Interviewer: The target is a eukaryotic AAA ATPase AAA+ lid domain-containing protein: MADRRGAAAAVEKRIYIPLPDEPCRRQLLEINLRGVKVDASLDLDAMAKSLEGYSGADVTTLCRDAALMSMRRRIRGLRPDEIRSLPPEELDVPITAEDLTAARNKISPSVSQADVKKYLEWMNEYGSA

The starting nanobody, numbered sequentially along its chain, is: QVQLVESGGGSAQPGGSLRLSCAVSGSLSGLLYVGWFRQAPGKQRELVARILASDGTTNYADSVKGRFTISRDNGWNTVYLQSNSLKPEDSAVYYCNVARFDSGEGVILLYWGQGTQVTVSS

A model of the two together, with the target as the first chain:
Amino acid sequence: MADRRGAAAAVEKRIYIPLPDEPCRRQLLEINLRGVKVDASLDLDAMAKSLEGYSGADVTTLCRDAALMSMRRRIRGLRPDEIRSLPPEELDVPITAEDLTAARNKISPSVSQADVKKYLEWMNEYGSA
Amino acid sequence: QVQLVESGGGSAQPGGSLRLSCAVSGSLSGLLYVGWFRQAPGKQRELVARILASDGTTNYADSVKGRFTISRDNGWNTVYLQSNSLKPEDSAVYYCNVARFDSGEGVILLYWGQGTQVTVSS
């Protein structure tokens, strides 16, 4: 009588950081903005500092939303046929500090204090083994 | 998937030195940092040293500054911790660590080795 219980030799555990520290948030901004035009005045160090409490997924969403905001500025007031006739490079509008700030203001941090507490308990439990 | 294997632990006298090594294999796409953590009995695992992948900046715990030096080879295949002027309070299991951003899942993944024991006699 075979059954499917007992599969559970967990050889490796994947562990994630729920909240990156400021240097990691700076790296995440660079990763997520790689290949995207950014305004020359954008201060990513200041942005990373302002994102305390945001997860890696939140930073990713923030960057994507900011790029949409910059594109929306370029096409504001255009008819659909005018938008379709734009050269693709016209939609690659540099992201500004205002775009990132607006995106930040719209995105609530996704990680709760309960999630942070679970991570810290795991770190204590795993390391005490 | 990232695999980490530590070596170089052992016993030392106060004031002595040990050089820890970590062999790193697997995919390092989205690499944020490599580093060393340690855990003494009854204590939480703590950062000892790390190197950021973006610009090579190093960070050290205050308790090891000036005594420990983290380094790596050009390919990130080996990470070293040169541990000098060892003290009894440095006794712990030392873990090699990699942090990688997985853009598909939007999470920061931590990878750990199995650890190497460092024991500094009193």

Designer: Every structure and binding outcome here is a prediction from modeling, not a measurement.

Interviewer: What happens with F101W and L110R together?

Designer: The pair is predicted to weaken binding greatly. In the binder's CDR3, F101 rests against target L28, I31 and G56, while L110 lies on I15 and I17 and makes a backbone hydrogen bond to I15. The variant has no reliable pose. Extra bulk or a charge on these greasy surfaces could be responsible.

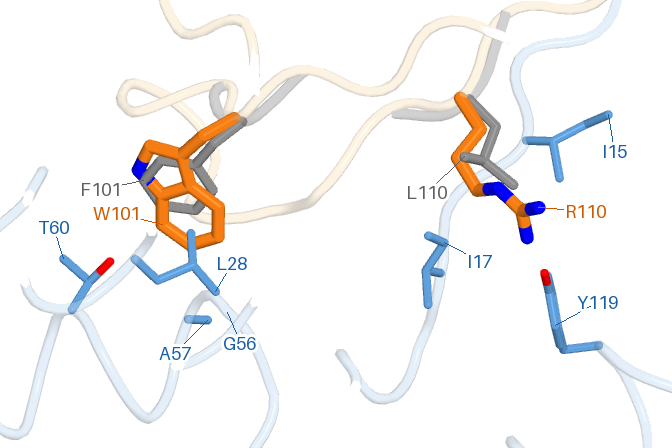
F101W and L110R overlaid on the earlier pose near target I15, I17, L28 and G56, with old side chains gray, new ones orange and target residues blue. Dashes in these pictures mark polar contacts in a single prediction; the text follows the consensus of the predictions, so the two can differ.

Interviewer: And G106W, also in CDR3?

Designer: It is expected to be a weaker binder than the starting design. G106 hydrogen-bonds through its backbone to target A57. With tryptophan the model cannot place the binder confidently, leaving the cause unclear.

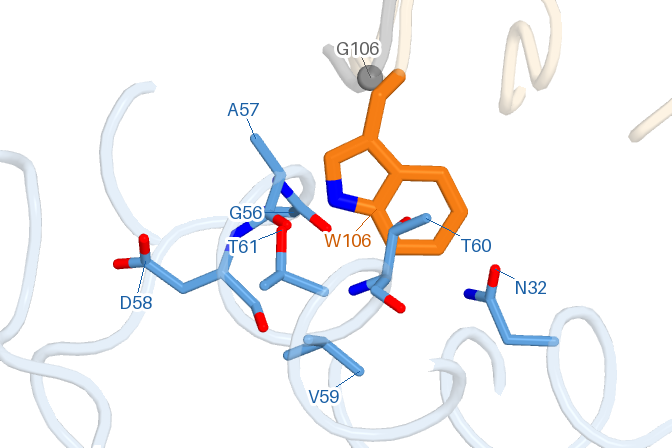
G106W overlaid on the earlier pose near target A57, T60 and T61.

Interviewer: How about Y33N with I108S?

Designer: That is far inferior by the score. Y33 in CDR1 touches target C24; I108 in CDR3 covers I17 and P20 and bonds to the I17 backbone. No dependable pose emerges. Both replacements give up hydrophobic surface, but their effects cannot be separated.

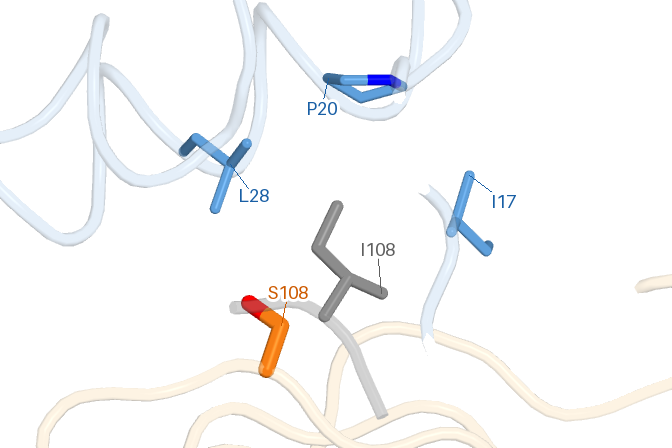
I108S overlaid on the earlier pose near target I17, P20 and L28.

Interviewer: What do L52I and S54H do in CDR2?

Designer: Together they are predicted to bind much more weakly. L52 leans on target Q27, and S54 only grazes Q27 and E30. The variant's placement is uncertain, so neither replacement can be singled out.

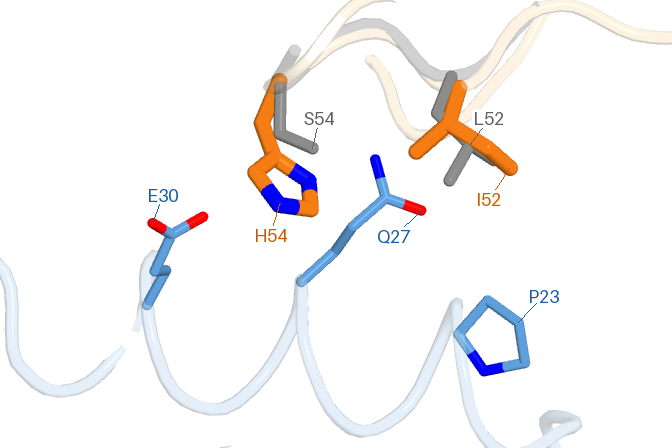
L52I and S54H overlaid on the earlier pose near target P23, Q27 and E30.

Interviewer: And I108F alone?

Designer: It is computed to be unfavorable. Isoleucine fits against target I17 and P20, whereas phenylalanine yields no trustworthy pose. The ring is hydrophobic too, so I suspect its shape is the problem.

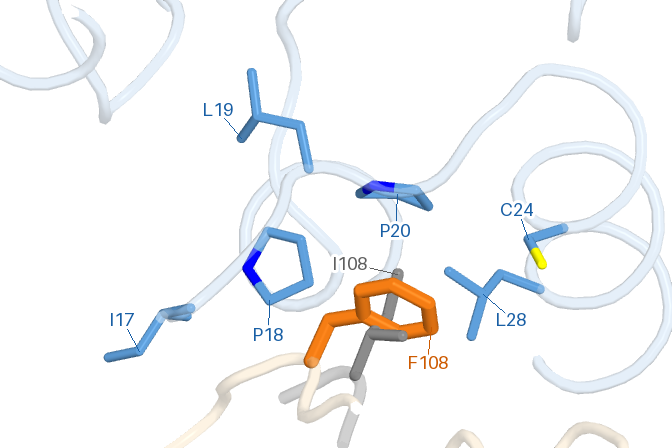
I108F near target I17, P20 and L28.

Interviewer: What about L52N?

Designer: This replacement is predicted to weaken binding, and the pose becomes unreliable. Asparagine could in principle hydrogen-bond to target Q27, but leucine's nonpolar contact with that residue may matter more.

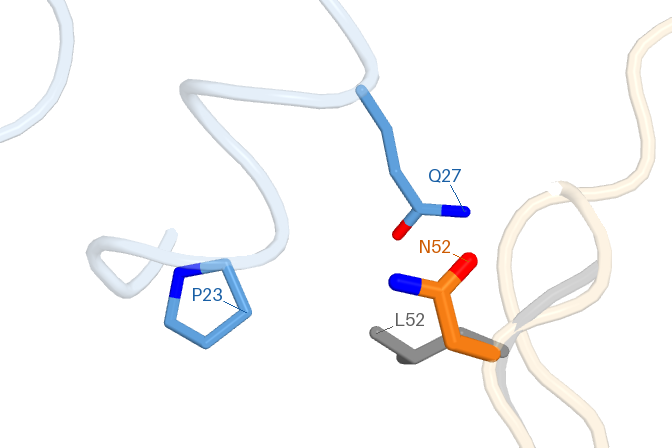
L52N overlaid on the earlier pose near target P23 and Q27.

Interviewer: How does L109F fare?

Designer: It is inferior by the score. L109 in CDR3 lies against target R14. Aromatic rings can stack on arginine, but no convincing pose supports that here, and the starting design remains the running best.

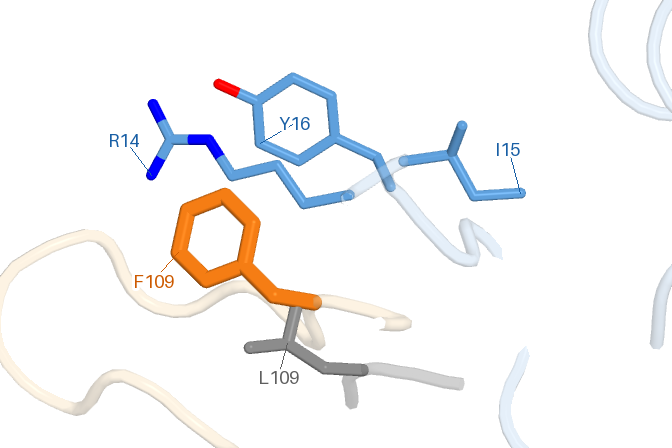
L109F near target R14, I15 and Y16.

Interviewer: And S54N on its own?

Designer: That variant is expected to be a stronger binder and becomes the running best. Where serine hardly reached target Q27 and E30, asparagine sits against both and hydrogen-bonds to E30. Its longer amide side chain plausibly bridges the gap to this polar helix face. Elsewhere, binder framework residue W112 gains contact with target W122, which may contribute.

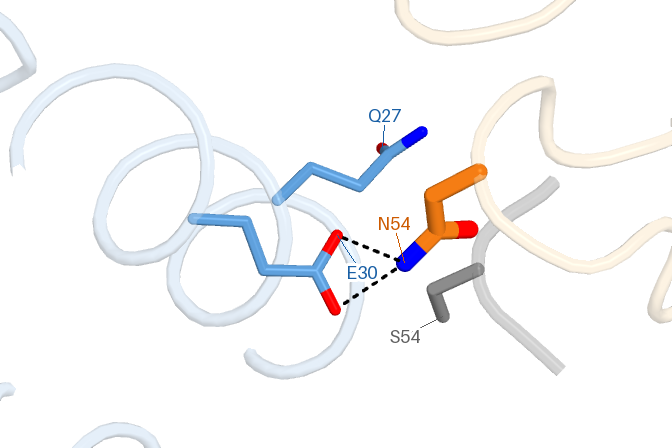
S54N near target Q27 and E30.

Interviewer: Next door, what does A53S do?

Designer: Predicted binding is essentially unchanged, so the replacement is not kept. Alanine just brushes target Q27, and serine adds a hydrogen bond to it. That bond may merely replace one made with water.

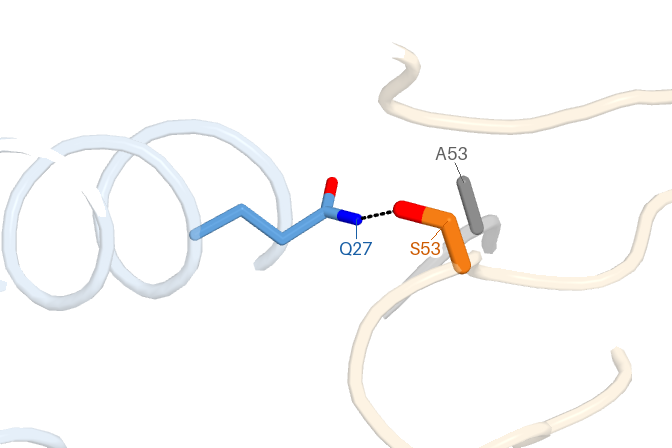
A53S near target Q27.

Interviewer: What about L110T?

Designer: It is predicted to strengthen binding, and joins N54 in the running best. Threonine keeps leucine's backbone bond to target I15 and its contacts with I15 and I17, so the contacts do not explain the gain. One possibility is that threonine, branched at its beta carbon, favors the extended backbone needed to pair with the target's strand.

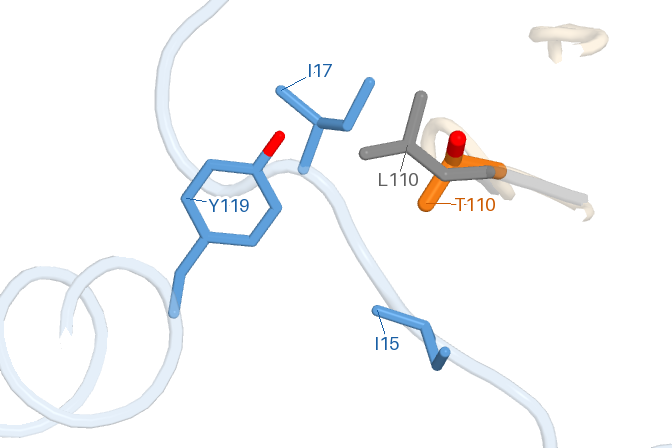
L110T near target I15, I17 and Y119.

Interviewer: And I108L?

Designer: It is computed to be strongly unfavorable. Leucine retains the backbone bond to target I17, still covers I17 and P20, and even reaches L28, so no lost contact accounts for the drop. Taken with phenylalanine's result, this suggests the site prefers isoleucine's particular shape.

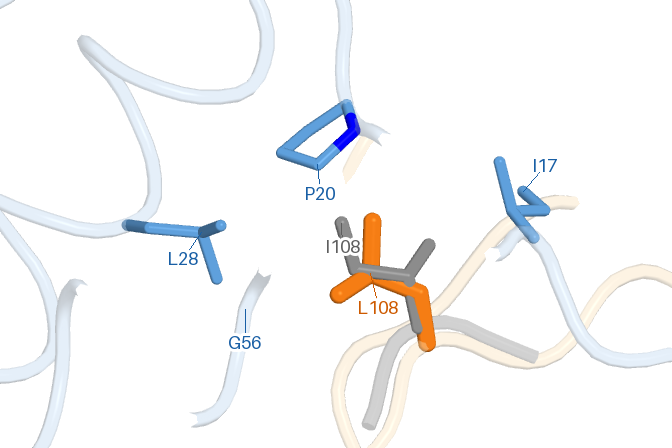
I108L near target I17, P20, L28 and G56.

Interviewer: What happens when A53S and G106W are combined on the running best?

Designer: The combination is predicted to bind more tightly, and both are carried forward. S53 again hydrogen-bonds to target Q27. W106 keeps glycine's backbone bond to A57 and lays its ring against A57, T60 and R64, plausibly covering helix surface that glycine left bare. Yet A53S alone was neutral, and G106W was unfavorable before N54 and T110 were present. The gain belongs to the pair in this setting.

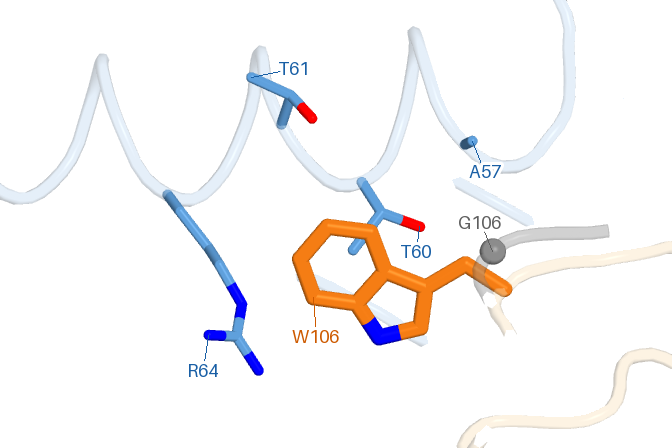
G106W near target A57, T60, T61 and R64.

Interviewer: What does E105R do in CDR3?

Designer: It is expected to be a far weaker binder than the running best. E105 forms a salt bridge with target R14, and the variant has no credible pose. Reversing the charge probably turns attraction into repulsion.

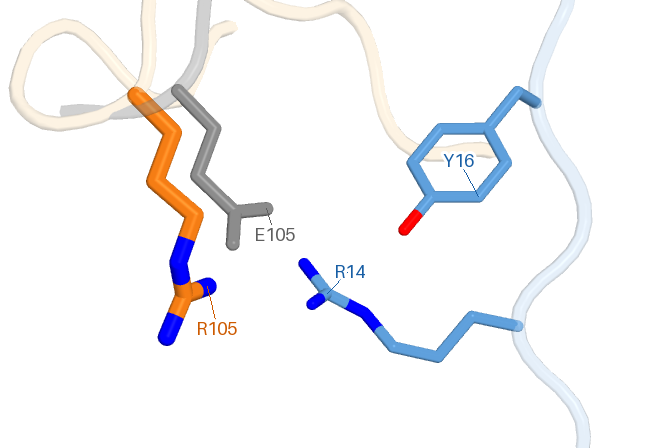
E105R overlaid on the earlier pose near target R14 and Y16.

Interviewer: And Y33F?

Designer: Predicted binding weakens sharply, and the pose is no longer dependable. In the running best, Y33 only skims target I17, so its contacts offer little explanation. The lost hydroxyl might help support the binder's own loops.

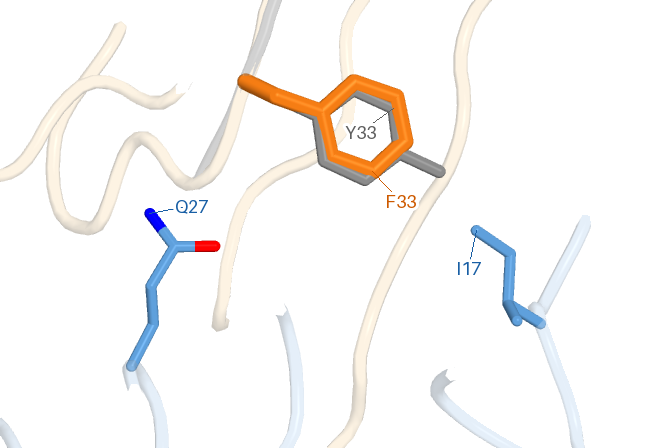
Y33F overlaid on the earlier pose near target I17 and Q27.

Interviewer: How about N59Y with W106F?

Designer: By the score, that pair is far inferior. N59 in CDR2 has no consistent target contact, while W106 covers target A57, T60 and R64. The variant cannot be placed reliably. A smaller ring might cover that helix less well, but N59Y could equally be responsible.

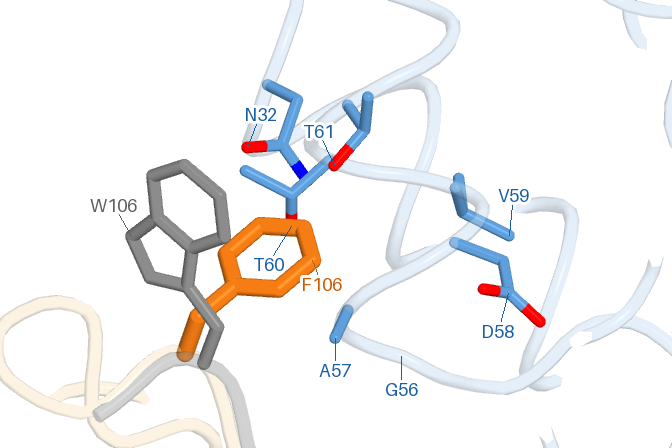
W106F overlaid on the earlier pose near target A57, T60 and T61.

Interviewer: Which design is best overall?

Designer: The one carrying A53S, S54N, G106W and L110T. It is predicted to bind far more tightly than the start, with moderate confidence in the modeled interface. Its sequence is: QVQLVESGGGSAQPGGSLRLSCAVSGSLSGLLYVGWFRQAPGKQRELVARILSNDGTTNYADSVKGRFTISRDNGWNTVYLQSNSLKPEDSAVYYCNVARFDSGEWVILTYWGQGTQVTVSS

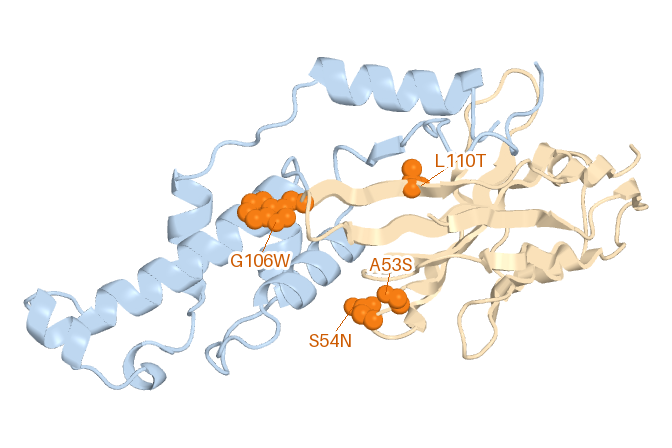
The whole final complex, with the target pale blue, the binder pale orange and side chains that differ from the start as orange spheres.

Interviewer: So what does this target want from a binder?

Designer: The predictions favor a CDR3 that pairs backbone to backbone with target I15 and I17, using isoleucine at binder position 108 and threonine at 110. Around these, they favor an acidic 105 and leucine at 109 against target R14, with F101 on the hydrophobic L28 and I31. Tryptophan at 106 suits target A57, T60 and R64, at least alongside S53, N54 and T110.

In CDR2, they favor leucine at 52 and small polar side chains at 53 and 54 facing target Q27 and E30. Binder R50's salt bridge to D21 and the framework contacts around target W122 and M123 complete the modeled site, though those binder residues were never varied.

The predictions argue against a positive charge at 105, phenylalanine at 108 or 109, asparagine at 52 and removing Y33's hydroxyl. Even leucine for isoleucine at 108 is computed to be costly, so an added contact does not guarantee a better design.